The starting design is a 92-residue minibinder that lies against the β-strands of its target, holo-[acyl-carrier-protein] synthase from Actinomycetes. Nothing here is measured: all structures and effects on binding are computational predictions.

Target sequence: MWIGIDVLTEDELSGLLGRPWFRAFVYDADELALAEGLGEGRTREFLTGRFAAKEAVLKVLGTGVGAGVTFRQVAVLRTAGGAPEVRLSGAAARRARECGIGAVDVSVTHKKGLVMAAAIGVPERCGGAAPAGAGCRHGRVSGARPRR

Starting binder sequence: NKYEENVLEITEEEVKKMSLEELKEVFTALIKKAQKMSGYEAQPMPIPLVGLVDKDGNVEFIEGVDEEILREYVIFLIAFLRRRQRKIEAAQ

Backbone model:
Amino acid sequence: MWIGIDVLTEDELSGLLGRPWFRAFVYDADELALAEGLGEGRTREFLTGRFAAKEAVLKVLGTGVGAGVTFRQVAVLRTAGGAPEVRLSGAAARRARECGIGAVDVSVTHKKGLVMAAAIGVPERCGGAAPAGAGCRHGRVSGARPRR
Amino acid sequence: NKYEENVLEITEEEVKKMSLEELKEVFTALIKKAQKMSGYEAQPMPIPLVGLVDKDGNVEFIEGVDEEILREYVIFLIAFLRRRQRKIEAAQ
Repeated sequence: MWIGIDVLTEDELSGLLGRPWFRAFVYDADELALAEGLGEGRTREFLTGRFAAKEAVLKVLGTGVGAGVTFRQVAVLRTAGGAPEVRLSGAAARRARECGIGAVDVSVTHKKGLVMAAAIGVPERCGGAAPAGAGCRHGRVSGARPRR
Repeated sequence: NKYEENVLEITEEEVKKMSLEELKEVFTALIKKAQKMSGYEAQPMPIPLVGLVDKDGNVEFIEGVDEEILREYVIFLIAFLRRRQRKIEAAQ
């Protein structure tokens, strides 16, 4: 599935975010660095948003955590312009390549006590001007024309 | 679903006036639009507080789904998918 959607309440992770093992388990060091200097409330809001984004991205990959895929492998960082930017590593990156996903777009919003995230896969380029949204053939060795 | 052809053209003002049943129809149309934009076969996806999206993009909503939560989700998804659509068009 190349669309992922998730929602949490702002306080859903409040107990877990106070535990160092949970932060180390879920967040890449570069993600945690983005929260440095924020007050405690703003840190929880930020990390809750990133958790919702990670869940949305995992849905795009069609997998949960498991079989080598971890939350940390789905880092939701920031562009120079401040927008969320997904970096995949390890098994998560391999899964994306297997699916023909070249990148993942993500958005997060905080409203009325909720955190909402949406993510969509961006296909790898497929032989020139292939129609947008058309399925790309996964990196098959032959690259041959469809037989059926 | 009458919204599927034009779902990304719906304005926020129109969404604010929709009934719960209209919001359900628009939300379903947005999911189906996103699947077409991606071109990948869907897998079942639970959405907390909303329901379950099946492999065909149909949505089984939870009993008592909160109208305002769904309205905010619809507004958010329209904006998100419009941005994605613009990127697709710009790459052409």

Helix 3 of the binder supplies much of the interface. Its Phe76 and Phe80 cover the target strand segments Asp105–Thr109 and Met116–Ile120, flanked by salt bridges from binder Glu72 to target Lys112 and from binder Arg84 and Lys87 to target Asp105. The binder's helix 2, the following loop and strand 1 meet the target's N-terminal stretch, Met1–Ile5. This design is the initial template, and a mutant takes over that role only if it is predicted to bind better.

The first mutant carries Glu41Ser, in the binder loop, where the glutamate only grazes target Met1. The predicted consequence is essentially preserved binding, so the template stays. The binder shifts, Ser41 rests against target Met1 and hydrogen-bonds to its backbone, and binder Met45 reaches target Ile3. A hydrogen bond at a chain end may be worth little against competing water.

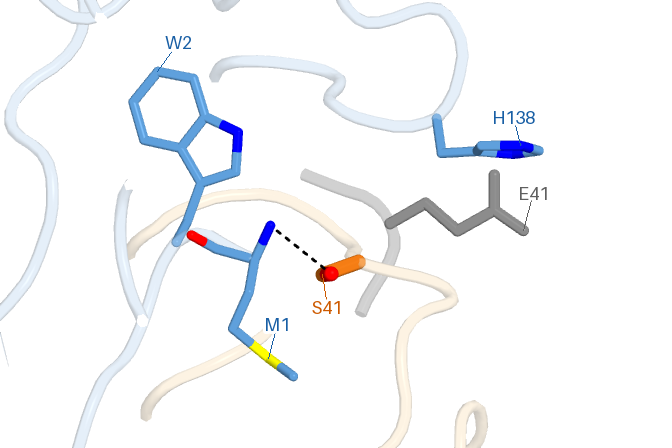
Glu41Ser beside target Met1, Trp2 and His138, with the old side chain in gray, the new one in orange and target residues in blue. Throughout, dashed lines are the polar contacts of just the one model drawn; the description keeps to bonds found in a majority of the models.

Ala34Ile enlarges a helix 2 residue that sits against target Ile3. Within the binder, this change greatly decreases predicted affinity, and it is dropped. Ile34 still meets target Ile3 and finds no new partner, while binder Met45 loses target Met1. The bulky, branched side chain probably fits poorly where a methyl group suffices.

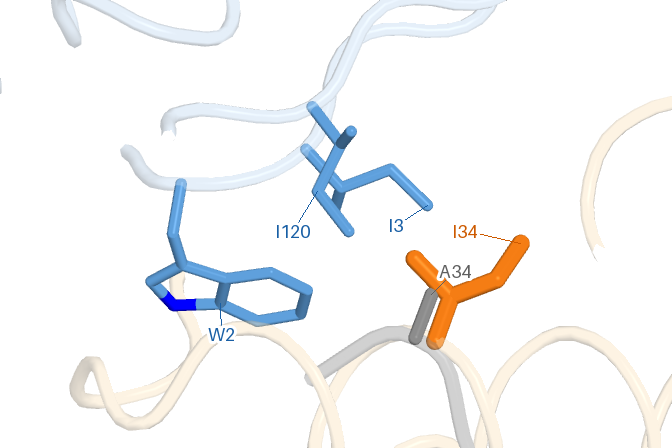
Ala34Ile with target Trp2, Ile3 and Ile120.

Glu41Asn puts a neutral amide in place of the loop glutamate that brushes target Met1. The mutant's modeled affinity seems about the same as that of the template, which is kept. Asn41 only skims target Met1 and Trp2, and binder Tyr40 loses its contact with that tryptophan. The negative charge at this position appears dispensable.

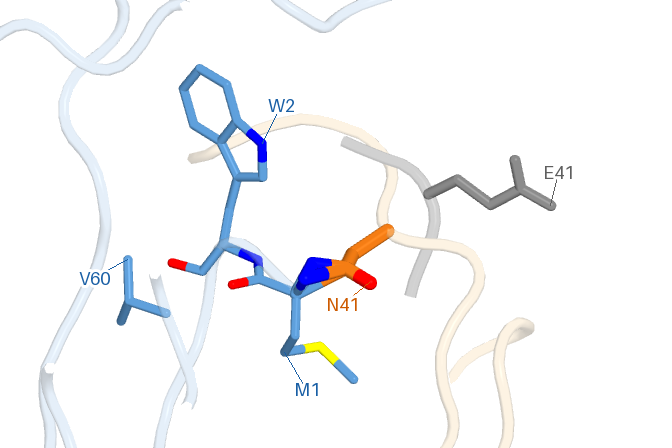
Glu41Asn with target Met1, Trp2 and Val60.

Arg84Leu replaces the helix 3 arginine that pairs with target Asp105 and lies along target Ile120 and Val122. When it is modeled, the complex is strongly destabilized, and the mutant is discarded. The binder moves, and Leu84 touches target Asp105 and Ile120 but cannot form the salt bridge. Setting a hydrocarbon against the carboxylate is the likely cost, which a new contact between binder Glu72 and target Lys111 does not offset.

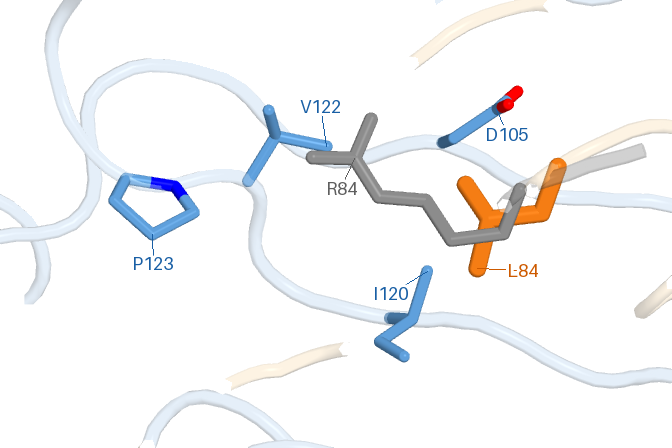
Arg84Leu with target Asp105, Ile120, Val122 and Pro123.

Glu72Met removes the charge from a helix 3 residue that forms a salt bridge with target Lys112 and contacts target Met116. Computed binding is about unaltered, and the template stands. Met72 lies against target Lys111, Lys112 and Met116. Elsewhere, binder Ile31 and Gln35 reach target Trp2, and binder Tyr40 hydrogen-bonds to the backbone of target Gly100. These gains may balance the lost ion pair, or that pair may contribute little.

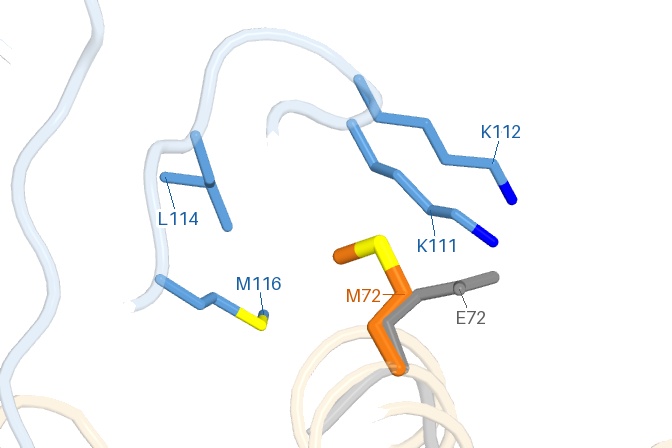
Glu72Met with target Lys111, Lys112, Leu114 and Met116.

Ser38Thr adds a methyl group to a helix 2 residue resting on target Trp2. The expected consequence is roughly preserved binding, and the replacement is not kept. Thr38 touches target Ile120 as well as Trp2. As the binder resettles, its Glu41 forms a main-chain hydrogen bond with target Met1 while its Met45 lets go of that residue, an exchange that plausibly cancels out.

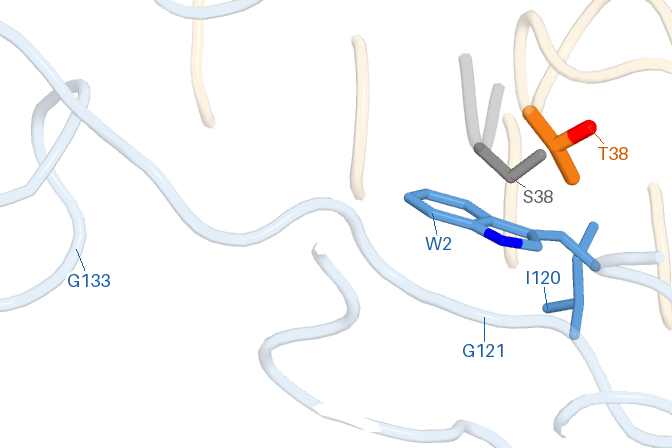
Ser38Thr with target Trp2, Ile120 and Gly121.

Leu49Val shortens a residue in the loop after binder strand 1, where the leucine contacts target Val7. This change decreases the binder's predicted affinity and is set aside. Val49 hardly reaches target Val7, which suggests that the leucine's length matters for this hydrophobic contact. Meanwhile, binder Met45 trades target Met1 for Ile3, and binder Tyr40 gains a hydrogen bond to the backbone of target Gly100.

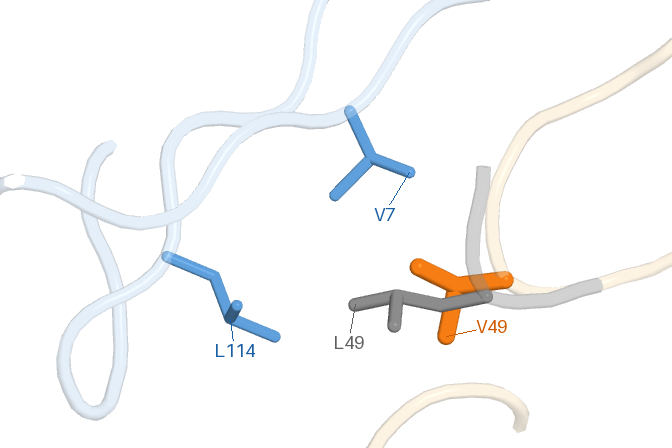
Leu49Val with target Val7 and Leu114.

Phe80Pro replaces the helix 3 ring that spans target Asp105–Ser107 and Ala118–Ile120. The mutant's predicted affinity is far lower than that of the template, which remains in place. Pro80 makes only glancing contact with target Ser107 and Ile120. The binder shifts, with helix 2 gaining contacts to target Trp2, but its Ala34 leaves target Ile3 and its Met45 leaves target Gly4 and Ile5. Both the lost aromatic surface and proline's tendency to break helices could contribute, and this mutant cannot separate them.

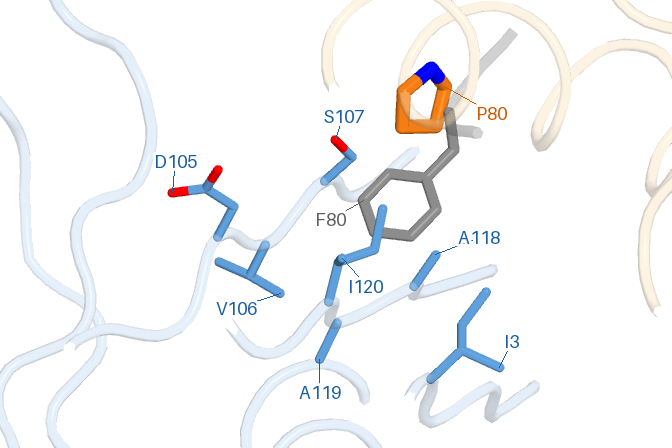
Phe80Pro with target Ile3, Asp105–Ser107 and Ala118–Ile120.

Met45Val alters binder strand 1, where the methionine extends to target Met1, Gly4, Ile5 and Lys59. When this replacement is modeled, the complex is stabilized, and the mutant becomes the template. The binder settles into a new position, with Val45 against target Met1, Trp2 and Ile3, and binder Ile31, Ala34 and Gln35 gathered around target Trp2. In exchange, binder Ala34 leaves target Ile3, and hydrogen bonds are lost from binder Pro46 to target Lys59 and from binder Tyr73 to the backbone of target Asp6. Valine is compact and favors strands, so it may let the binder close more snugly around the tryptophan.

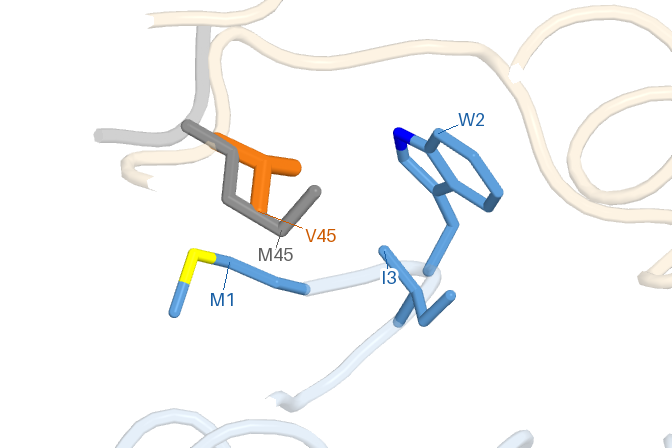
Met45Val with target Met1, Trp2 and Ile3, the old binder being superimposed on the new pose.

On the Val45 template, Leu77Phe enlarges a helix 3 residue that now only brushes target Ile5 and Ala118. The computation gives much the same binding, so leucine is retained. Phe77 makes fuller contact with target Ile3, Ile5 and Ala118, and binder Tyr40 reaches target Val122. However, binder Ser38 parts from target Trp2 and binder Ile69 from target Leu114, so filling this space seems to loosen packing elsewhere.

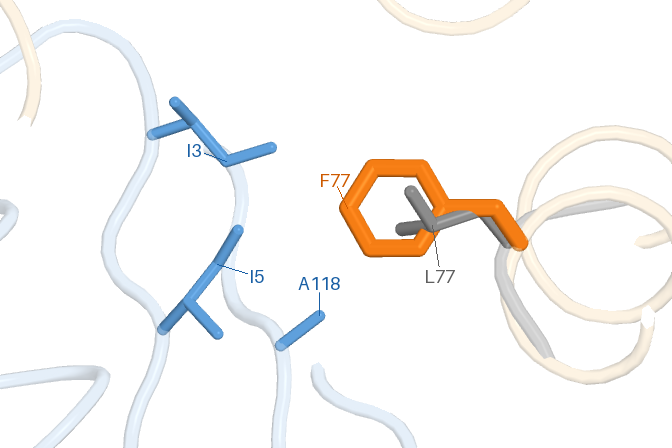
Leu77Phe with target Ile3, Ile5 and Ala118.

Ala42Val adds bulk to a binder loop residue in marginal contact with target Trp2. The predicted consequence is greatly weakened binding, and the mutant is rejected. Val42 does press on the tryptophan, and helix 3 gains contacts with target Ile5 and Ile120. Yet binder Gln43 loses its backbone hydrogen bond to target Trp2, and binder Val45 loses target Trp2 and Ile3. The β-branched side chain probably pries the neighboring residues away from the target's N-terminus.

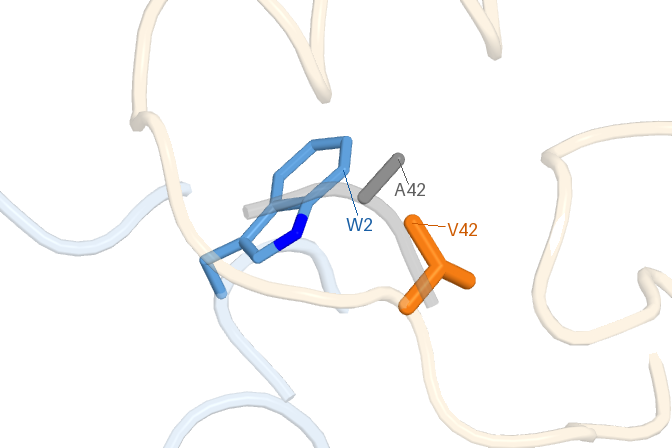
Ala42Val with target Trp2.

Ala91Val lies at the end of binder helix 3, where the alanine has no lasting contact with the target. The change sharply decreases the binder's computed affinity and is not carried forward. Val91 just grazes target Arg125, binder Ser38 gains target Ile120, and binder Pro48 loses target Ile5. These small differences do not explain so large an effect.

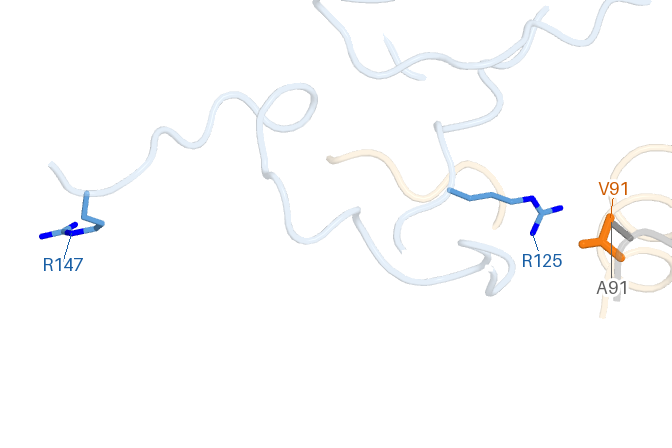
Ala91Val with target Arg125 and Arg147.

Phe76Trp widens the helix 3 ring that covers target Ser107–Thr109 and Met116–Ala118. Modeled affinity appears about equal to that of the template, which keeps its phenylalanine. Trp76 covers nearly the same patch and adds a hydrogen bond to target Ser107. Binder Glu68 and Glu72 both lose their salt bridges to target Lys112, and binder Ile69 loses target Leu114. The site seems to accept a larger aromatic group, at some expense to its neighbors.

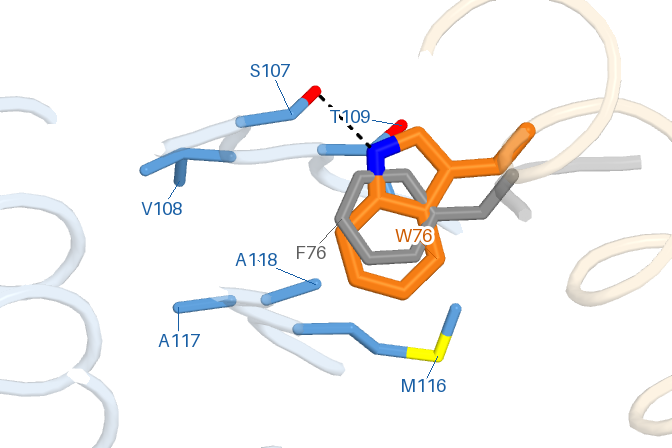
Phe76Trp with target Ser107–Thr109 and Met116–Ala118.

Tyr40Leu replaces a binder loop residue that, in the current template, lies against target Gly121, Pro123 and His138. When it is modeled, the complex is stabilized, and this mutant becomes the template, carrying Val45 with it. Leu40 keeps target Gly121 and Pro123, gives up His138, and adds target Trp2 and Ile101, while binder Ile69 loses target Leu114. The smaller aliphatic side chain likely tucks into this hydrophobic patch better than the long phenol does.

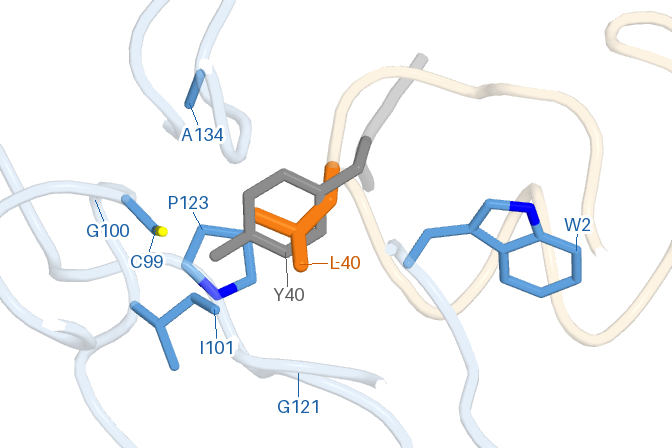
Tyr40Leu with target Trp2, Ile101, Gly121 and Pro123.

Ala42Pro constrains the binder loop at the alanine that lightly touches target Trp2. Computed binding is essentially unaltered, and the template is unchanged. Pro42 touches the tryptophan just as lightly, and the surrounding contacts persist. The contrast with valine suggests that this position tolerates a compact residue as long as it does not push against the tryptophan.

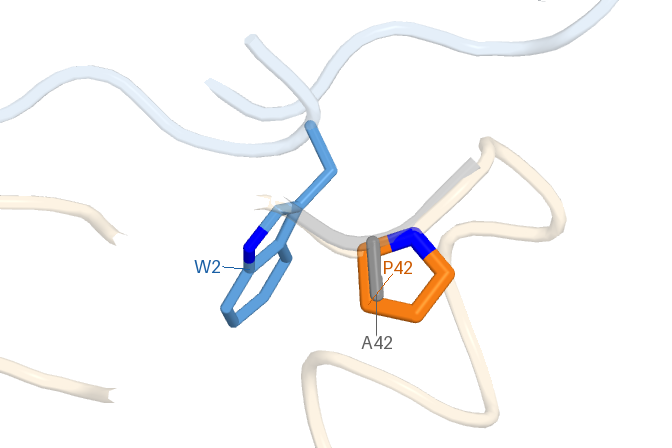
Ala42Pro with target Trp2.

Gln43Glu introduces a charge at the binder loop residue that contacts target Met1 and makes a backbone hydrogen bond to target Trp2. The predicted consequence is broadly preserved binding, so glutamine stays. Glu43 retains both interactions and adds a hydrogen bond to the backbone of target Met1. The position probably contributes through its main chain and overall shape, which the two residues share.

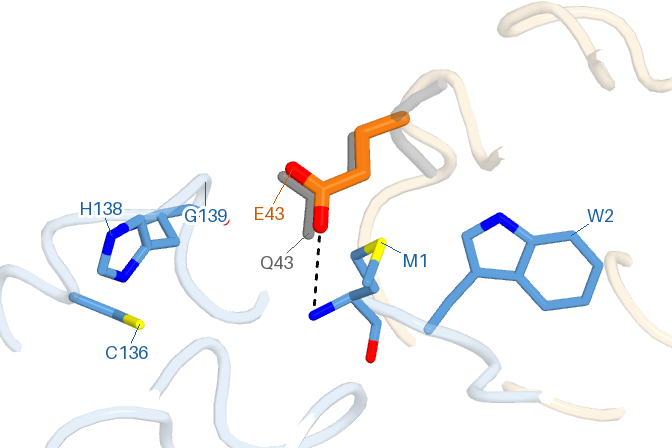
Gln43Glu with target Met1, Trp2, Cys136 and His138.

The best design overall combines Met45Val and Tyr40Leu. It is predicted to bind far better than the starting design, and its interface is modeled with confidence.

Final binder sequence: NKYEENVLEITEEEVKKMSLEELKEVFTALIKKAQKMSGLEAQPVPIPLVGLVDKDGNVEFIEGVDEEILREYVIFLIAFLRRRQRKIEAAQ

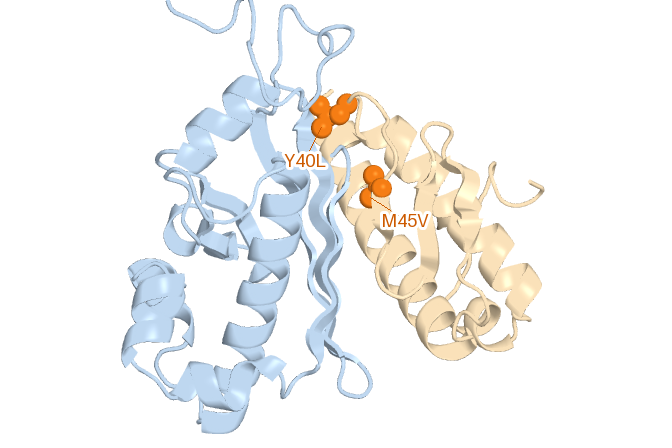
The whole final complex, with the target in pale blue, the binder in pale orange and the side chains that differ from the start as orange spheres.

The predictions favor a binder that encloses target Trp2 while covering the nearby strands. Around the target's N-terminus, fit appears to matter more than size. The favored binder has a compact valine at position 45 and an aliphatic leucine at 40, with its Ile31, Ala34, Gln35 and Ser38 lining the tryptophan and its residue 43 making a backbone hydrogen bond to it. Along binder helix 3, the models favor aromatic rings over the target strands, with phenylalanine at 80 and either phenylalanine or tryptophan at 76. They also favor a positive charge at binder position 84, which joins binder Lys87 opposite target Asp105, and a leucine at binder position 49, long enough to reach target Val7.

The replacements to avoid in the binder are β-branched residues at Ala34 and Ala42, proline at 80, a hydrophobic substitute for Arg84, a shorter side chain at 49 and, for unclear reasons, valine at 91. Binder positions 38, 41, 43, 72 and 77 tolerate the replacements tried without predicted gain. An added hydrogen bond or a wider local contact is therefore no guarantee of better computed binding, and each replacement is best judged by what it does to the whole interface.